# Tuning a nanobody against an acyl-ACP thioesterase domain

The target is a Flavobacteriia protein containing an acyl-ACP thioesterase N-terminal hotdog domain.

Target sequence: MFEKKIRVQQSDLDQLEHVNNVKYVDWVQDIALEHWNKKAPLEMQEKWVWVMTKHCIEYRKASFLGNTISVKTYLESSNGAMATRIVEFYNESDNKASVTSTTSWCLLDASTFKPKRIPEDVSAVFIE

The site combines a helical stretch, carrying acidic Asp26, Asp30 and Glu34 alongside Leu33 and Leu42, with nearby strand and loop residues such as Trp50, Trp105 and Phe113.

The binder is a 123-residue nanobody, numbered sequentially rather than by an antibody scheme.

Starting sequence: QVQLQESGGGLVQAGSSLRLACAATGSTFNIRAMGWYRQAPGKQRGMVAIIFKSGSISYADSVKGRFTISRDNAKNTVYLQMNSLKPEDTATYYCHAQRGPGDGFLAAGFRYWGQGTQVTVSS

Backbone model:
Amino acid sequence: MFEKKIRVQQSDLDQLEHVNNVKYVDWVQDIALEHWNKKAPLEMQEKWVWVMTKHCIEYRKASFLGNTISVKTYLESSNGAMATRIVEFYNESDNKASVTSTTSWCLLDASTFKPKRIPEDVSAVFIE
Amino acid sequence: QVQLQESGGGLVQAGSSLRLACAATGSTFNIRAMGWYRQAPGKQRGMVAIIFKSGSISYADSVKGRFTISRDNAKNTVYLQMNSLKPEDTATYYCHAQRGPGDGFLAAGFRYWGQGTQVTVSS
């Protein structure tokens, strides 16, 4: 589990003064990269690269300027070279996610760009 | 290709401030993270601060409250304001840029490094 908080800024809003749906797509990609960068040793980050192959996102409830969004992310499952990541966005103290994202990721060898089975040391960085 | 040029390093006394800058040129449209890593002699290169395209920021625990990263999107430049410098901050500071993991096309490599700029903090 990796967590952080985001404070909604004016630049995050659409013309209806709600958080722009496209902004959540940016946040999903950024938090996945941040989780990897923070948990994996740099040596491991240079050996492996993750590419997204599928993104499914559900927008259930709007968020507004000045709201604090709690973002939670984790790997739900993995099989072979593929992993599934969940990202959940909770507005303020809400107990249900306002937005949820499911992404599929393929692990590639950074030198050959070929898919590789996820090694145990790589998967272990996401458990902690 | 992306090229990264650092500036602003130097020799300073403990307690002083420095401001590093890193300008990115080339094919910068798909850079999702820019920031700073540092490496002291005999140590591994470690993350200092990263700013993401969304504006999200991550700091190493050892620099929180003392260092501030910022970005000027119009100039494709990131800055690291380093306050209350300590001798243990002595290192070569490398600018780092990273393309997003969601890019399914690999035509331009995923990581870019600057040449490094030396920061030396004397007591």
């Amino acid at each position: 589990m990796f967590e952080k908080k985001i404070r909604v800024q004016q630049s995050d809003l659409d013309q209806l003064e709600h958080v722009n749906n496209v902004k959540y797509v940016d946040w999903v990609q950024d938090i996945a990269l941040e989780h990897w960068n923070k948990k994996a040793p740099l040596e491991m980050q240079e050996k492996w690269v993750w590419v997204m192959t599928k993104h499914c996102i559900e927008y259930r409830k709007a968020s507004f300027l000045g709201n604090t969004i709690s973002v939670k992310t984790y790997l739900e499952s993995s099989n072979g070279a593929m992993a599934t990541r969940i990202v959940e966005f909770y507005n303020e103290s809400d107990n249900k996610a306002s937005v949820t994202s499911t992404t599929s990721w393929c692990l590639l060898d950074a030198s050959t760009f070929k898919p590789k089975r996820i090694p145990e040391d790589v998967s272990a960085v996401f458990i902690e | 290709q992306v090229q990264l040029q650092e500036s602003g390093g130097g020799l300073v006394q403990a307690g002083s401030s420095l401001r590093l800058a890193c300008a990115a040129t080339g094919s910068t449209f798909n850079i999702r993270a820019m920031g700073w890593y540092r490496q002291a002699p005999g140590k591994q290169r470690g993350m200092v601060a990263i700013i993401f395209k969304s504006g999200s920021i991550s700091y190493a625990d050892s620099v929180k409250g003392r260092f501030t990263i910022s970005r000027d999107n119009a100039k494709n430049t990131v800055y690291l304001q380093m306050n209350s410098l300590k001798p243990e901050d002595t290192a070569t500071y490398y600018c780092h840029a990273q393309r997003g993991p969601g890019d399914g096309f690999l035509a331009a490599g995923f990581r870019y490094w600057g040449q490094g700029t030396q920061v030396t903090v004397s007591s």

All structures and binding outcomes here are predictions, with no measurements behind them. Each step mutates the reference, the best design so far.

## 1. Tyr59Lys and Pro101Phe

Q: Which is predicted to bind more strongly, the reference or a variant with Tyr59Lys and Pro101Phe?

A: Neither; they look equivalent. In CDR3, Pro101 packs against target Leu33 and Trp105 and makes a backbone hydrogen bond with target Met52. Phenylalanine loses that bond but also reaches target Ala32, Trp36 and Trp50, perhaps an even trade. Position 59 in CDR2 makes no lasting contact either way.

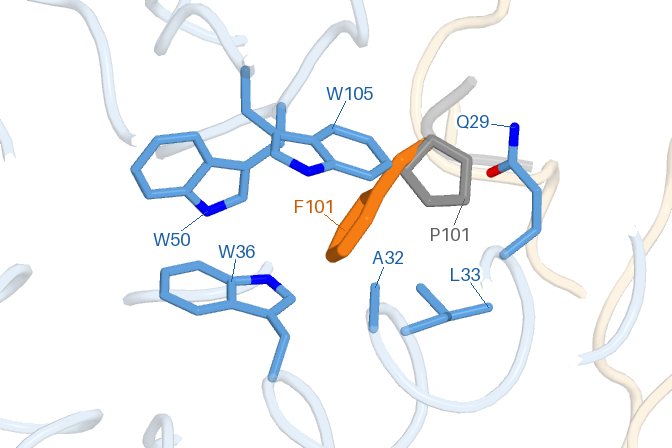
Pro101Phe near target Leu33, Trp36, Trp50 and Trp105, with the old side chain gray, the new one orange and target residues blue. Dashes in these pictures mark polar contacts in a single prediction; the discussion ignores those that don't recur across predictions.

## 2. Arg32Gln and Lys53Leu

Q: Would I regret ordering Arg32Gln with Lys53Leu?

A: Probably; predicted binding gets worse. Arg32 in CDR1 forms salt bridges with target Asp26 and Asp30, whereas glutamine only rests against target Leu33. Position 53 in CDR2 grazes the acidic patch before and after. Removing two positive charges beside these aspartates plausibly explains the loss.

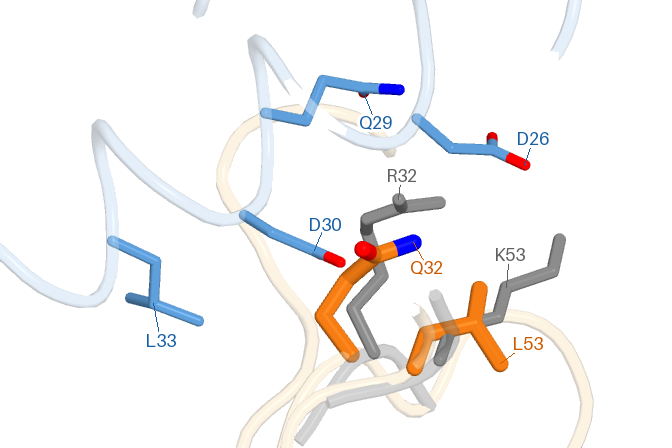
Arg32Gln and Lys53Leu beside target Asp26, Gln29, Asp30 and Leu33.

## 3. Arg32Tyr and Arg111Thr

Q: Should Arg32Tyr and Arg111Thr go into affinity maturation?

A: No; they are predicted to undermine binding. Tyr32 gives up the salt bridges and finds no stable contact. Arg111 in CDR3 hydrogen-bonds to and lies against target Gln45, while the shorter threonine only brushes target Glu46. Binder Pro101 also loses its backbone bond.

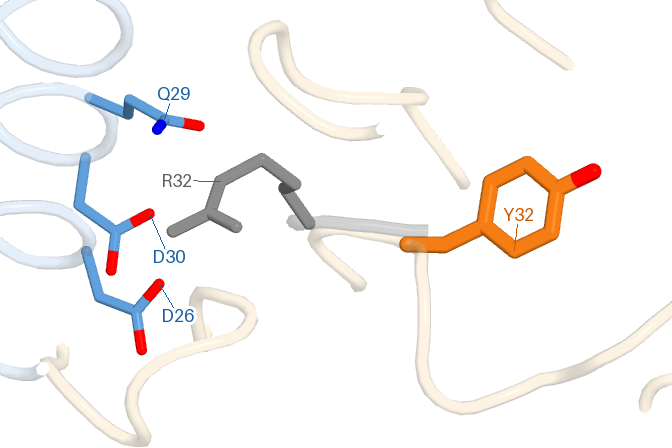
Arg32Tyr with target Asp26, Gln29 and Asp30.

## 4. Phe52Leu and Phe110Gly

Q: Would Phe52Leu and Phe110Gly tighten or loosen the grip?

A: Loosen it, according to the prediction. Phe52 in CDR2 lies across target Asp30, Leu33 and Glu34, and leucine no longer reaches Leu33. Glycine erases the contacts of CDR3's Phe110 with target Val49 and Phe113. Both mutations shrink nonpolar contact, so either could be responsible.

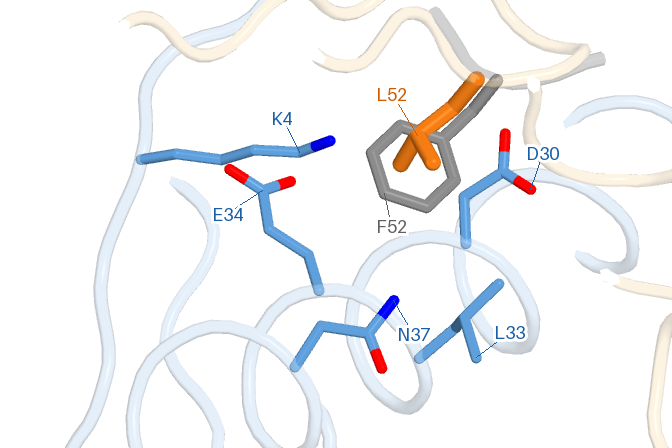
Phe52Leu near target Asp30, Leu33 and Glu34.

## 5. Arg32Tyr and Arg111His

Q: I plan to introduce Arg32Tyr and Arg111His. What happens to binding?

A: Predicted binding stays put. Tyr32 again makes no lasting contact, but His111 packs against target Gln45 and Glu46. Elsewhere, binder Lys53 bonds to target Gln29 and binder Phe105 meets target Val51. Only position 111 differs from step 3, so histidine appears to suit it better than threonine, and Arg32's salt bridges are not indispensable.

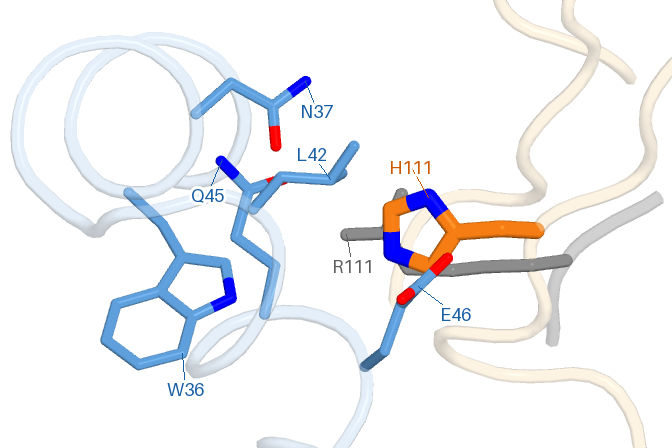
Arg111His near target Leu42, Gln45 and Glu46.

## 6. Phe52Tyr and Arg111Glu

Q: How does Phe52Tyr with Arg111Glu rank against the reference?

A: They look equivalent in predicted strength. Tyrosine keeps the ring's contacts and adds a hydrogen bond to target Asn37. Glu111 loses target Gln45 and merely skims target Glu46, another acid. A gain and a loss may be cancelling.

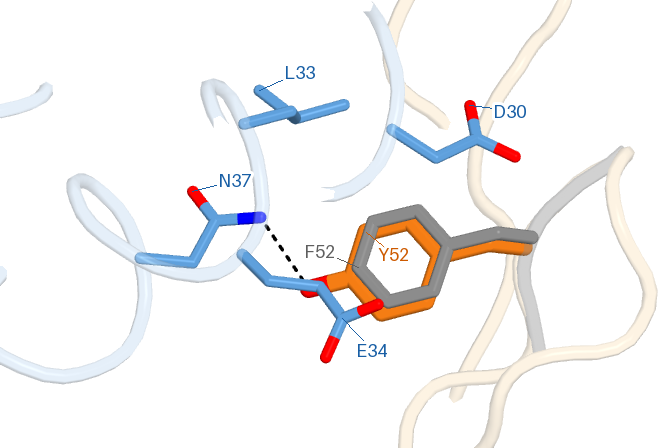
Phe52Tyr with target Asp30, Leu33, Glu34 and Asn37.

## 7. Phe52Pro and Phe110Asp

Q: Are Phe52Pro and Phe110Asp a pair I'd regret ordering?

A: Probably; predicted binding gets far worse. No reliable bound structure emerges, so the new contacts are unknown. Two packing rings are gone; proline may also distort CDR2, and aspartate is a poor chemical match for target Val49 and Phe113.

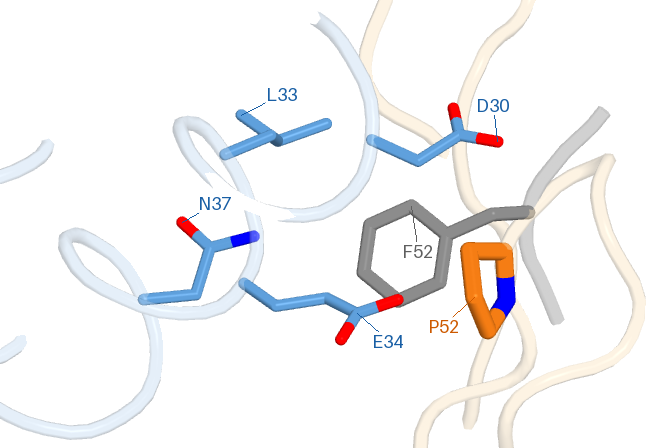
Phe52Pro with target Asp30, Leu33, Glu34 and Asn37.

## 8. Ser56Thr and Pro101Val

Q: Do Ser56Thr and Pro101Val belong in the maturation round?

A: Yes; they boost predicted binding, and this variant becomes the reference. In CDR2, Ser56's hydrogen bond to target Lys4 gives way to threonine packing against target Ile6. Binder Ile57 gains a backbone bond to Lys4, and binder Ser54 settles against target Asp26. Val101 loses proline's contacts and holds none of its own. A better-seated CDR2 may explain the gain, but neither mutation is tested alone.

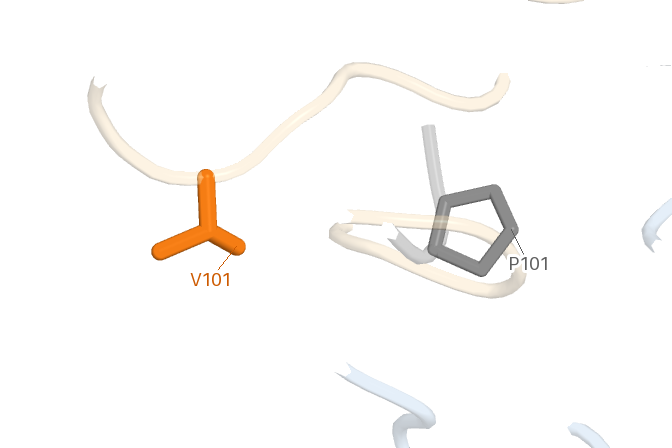
Pro101Val, with the old binder laid onto the new pose and no target residue close enough to draw.

## 9. Leu106Lys and Arg111Glu

Q: Do Leu106Lys and Arg111Glu tighten or loosen the hold?

A: They are expected to loosen it. Leu106 in CDR3 now lightly touches target Trp50 and Val51, and lysine loses even that. Glu111 surrenders the bond to target Gln45 and sits near the like charge of target Glu46. Repulsion may contribute, although step 6 tolerates this glutamate in different company.

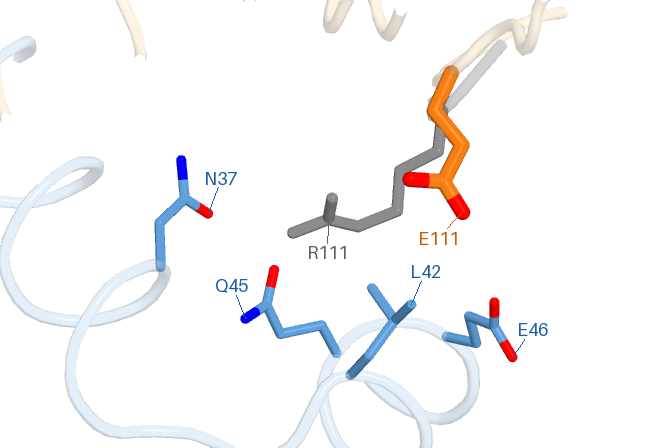
Arg111Glu near target Gln45 and Glu46.

## 10. Phe52Glu and Ser54Trp

Q: What happens if I introduce Phe52Glu and Ser54Trp?

A: Predicted binding decreases sharply, leaving no trustworthy pose. In the reference, CDR2's little Ser54 hydrogen-bonds to target Lys23 and Asp30. Tryptophan probably crowds that spot, while Glu52 would put an acid beside target Asp30 and Glu34.

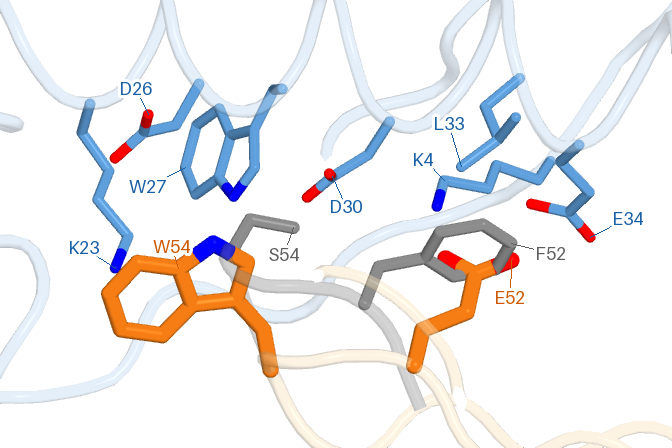
Ser54Trp and Phe52Glu with target Lys23, Asp26, Asp30 and Glu34.

## 11. Lys53Arg and Arg111Ile

Q: Which should bind more strongly, the reference or Lys53Arg with Arg111Ile?

A: Neither, by prediction. Arg53 stays positive and, like lysine, only grazes target Asp26 and Asp30. Ile111 cannot keep arginine's hydrogen bond but still packs against target Gln45 and Glu46. As with histidine, packing here seems to suffice.

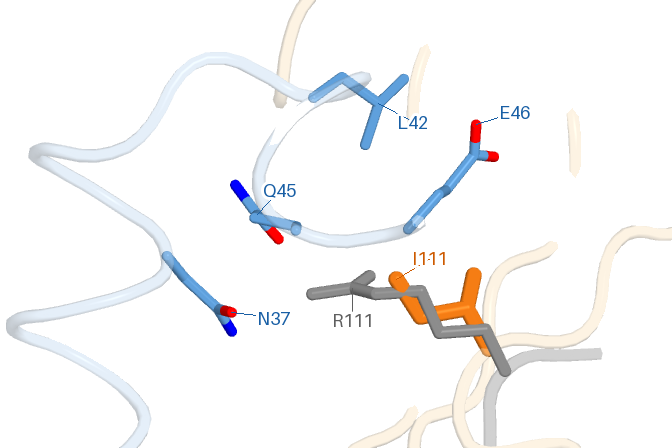
Arg111Ile beside target Gln45 and Glu46.

## 12. Phe105Met and Leu106Phe

Q: Would I regret an order for Phe105Met and Leu106Phe?

A: Not really; predicted binding is unchanged. Both CDR3 residues start with only glancing contacts around target Trp50 and Val51. Afterwards Met105 brushes target Val51 and Phe106 brushes target Leu108, so little is gained or lost.

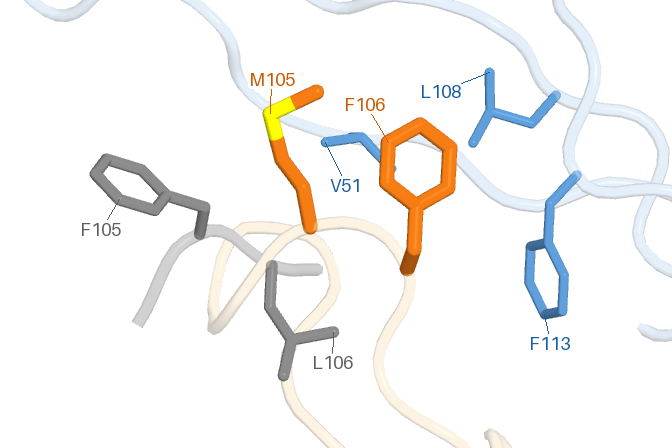
Leu106Phe and Phe105Met near target Val51, Leu108 and Phe113, with the old binder laid onto the new pose.

## 13. Phe52Gly and Ser54Phe

Q: Should maturation include Phe52Gly and Ser54Phe?

A: No; they severely undermine predicted binding, and no dependable pose is found. Glycine removes the ring lying over target Leu33, while phenylalanine puts bulk where serine bonds to target Asp30. As in step 10, the two effects cannot be separated.

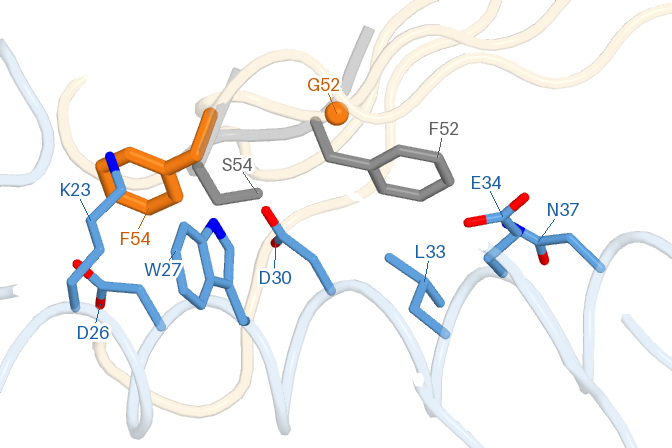
Ser54Phe and Phe52Gly with target Lys23, Asp26, Asp30 and Leu33.

## 14. Ile57Met and Ala108Gly

Q: Would Ile57Met and Ala108Gly make the grip tighter or looser?

A: Neither, the prediction suggests. Position 57 in CDR2 holds target Lys4 through its backbone, which methionine does equally well. Position 108 in CDR3 stays peripheral, skimming target Trp48 and Val49 before and target Phe113 after.

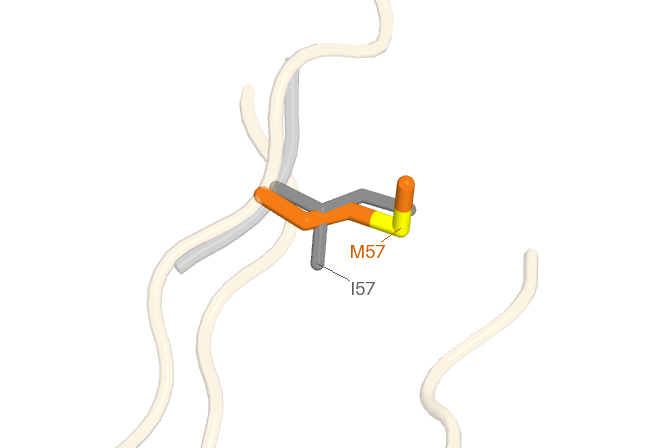
Ile57Met, with no target residue close enough to draw.

## 15. Arg32Met and Leu106Phe

Q: Suppose I introduce Arg32Met and Leu106Phe. How does binding respond?

A: Predicted binding decreases. Methionine is long but uncharged, so the salt bridges to target Asp26 and Asp30 vanish. Phe106 now packs against target Leu33. Since step 12 tolerates Phe106, losing arginine is the likelier cause, though step 5 shows that this loss need not always cost.

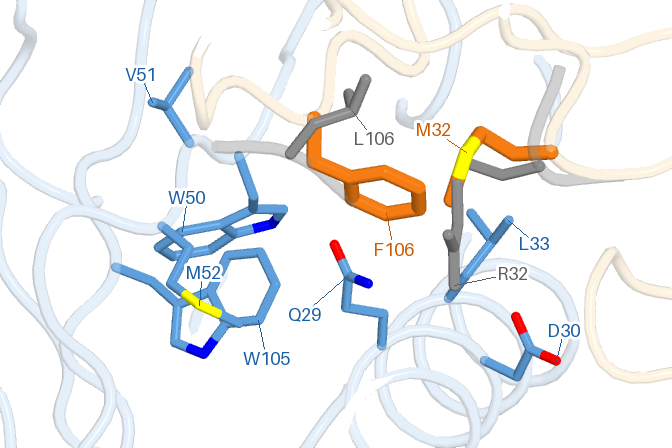
Leu106Phe and Arg32Met near target Gln29, Asp30, Leu33 and Val51.

## 16. Phe52Tyr and Ala107Ile

Q: Set Phe52Tyr with Ala107Ile against the reference: which binds more strongly?

A: The variant is predicted to, and it becomes the reference. Tyr52 again keeps its packing and bonds to target Asn37. In CDR3, Ala107 hardly reaches target Leu33, whereas isoleucine packs against target Gln29, Leu33 and Trp105 and forms a backbone hydrogen bond with target Trp50. It thus covers nonpolar surface that Pro101 touches in the starting design. Both mutations plausibly help, but their shares are unknown.

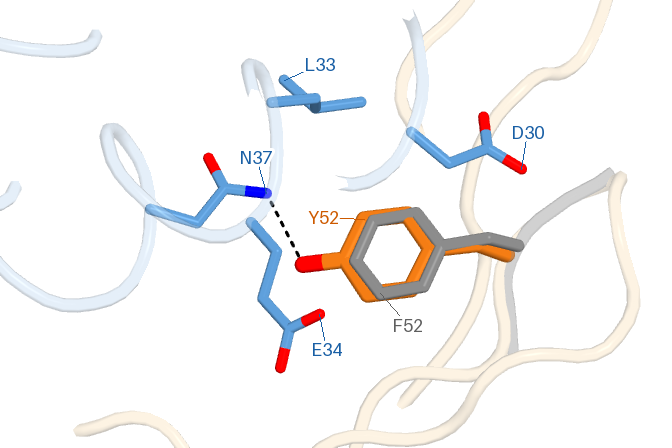
Phe52Tyr with target Asp30, Leu33, Glu34 and Asn37.

## 17. Ser58Asp and Gly100Asn

Q: Might I regret ordering Ser58Asp and Gly100Asn?

A: Not really; predicted binding is about the same. In CDR2, position 58 trades a hydrogen bond with target Glu34 for a salt bridge with target Lys38. In CDR3, Asn100 bonds to target Gln29, where glycine has no lasting contact. Other polar contacts appear too, but binder Met47, Ile50 and Tyr52 each lose some packing, which may offset them.

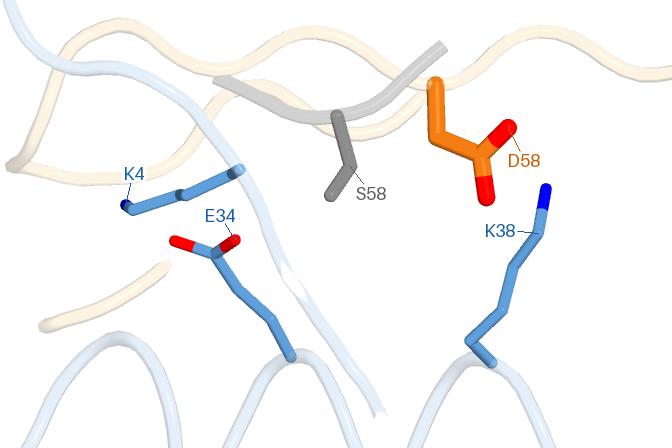
Ser58Asp with target Lys4, Glu34 and Lys38.

## What this target wants

The best design comes from step 16. It carries Phe52Tyr, Ser56Thr, Pro101Val and Ala107Ile, has a confidently modelled interface, and is predicted to bind better than the start.

Final sequence: QVQLQESGGGLVQAGSSLRLACAATGSTFNIRAMGWYRQAPGKQRGMVAIIYKSGTISYADSVKGRFTISRDNAKNTVYLQMNSLKPEDTATYYCHAQRGVGDGFLIAGFRYWGQGTQVTVSS

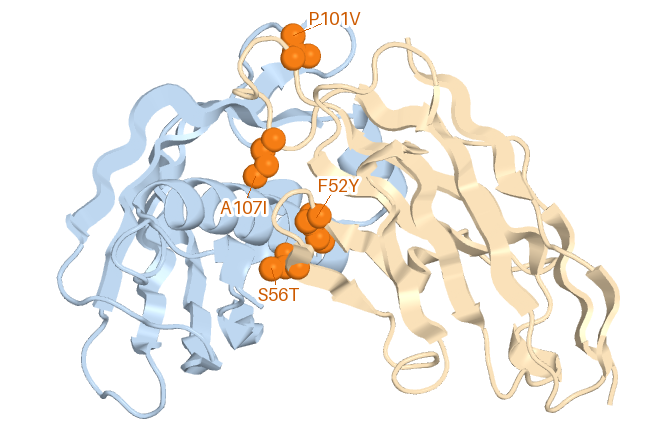
The final complex, with the target pale blue, the binder pale orange and side chains that differ from the start as orange spheres.

The predictions favor an aromatic ring at binder position 52, over target Asp30, Leu33 and Glu34, with tyrosine also reaching target Asn37. Nearby they favor small, polar Ser54, and Arg32 facing the target's aspartates. Thr56 suits target Lys4 and Ile6, though it arrives together with Val101.

In CDR3, they favor nonpolar Ile107 against target Leu33 and Trp105, and Phe110 against target Phe113. Position 111 appears to accept arginine, histidine or isoleucine, all of which pack against target Gln45. Framework residues Tyr37, Arg45 and Trp113, never varied here, surround target Leu42.

The largest predicted losses pair removal of the ring at binder position 52 with bulk at 54 or an acid at 110. Also be wary of stripping positive charge from 32 and 53 together, or of combining lysine at 106 with glutamate at 111. These lessons all rest on paired mutations, and extra polar contacts that displace packing bring no predicted gain here.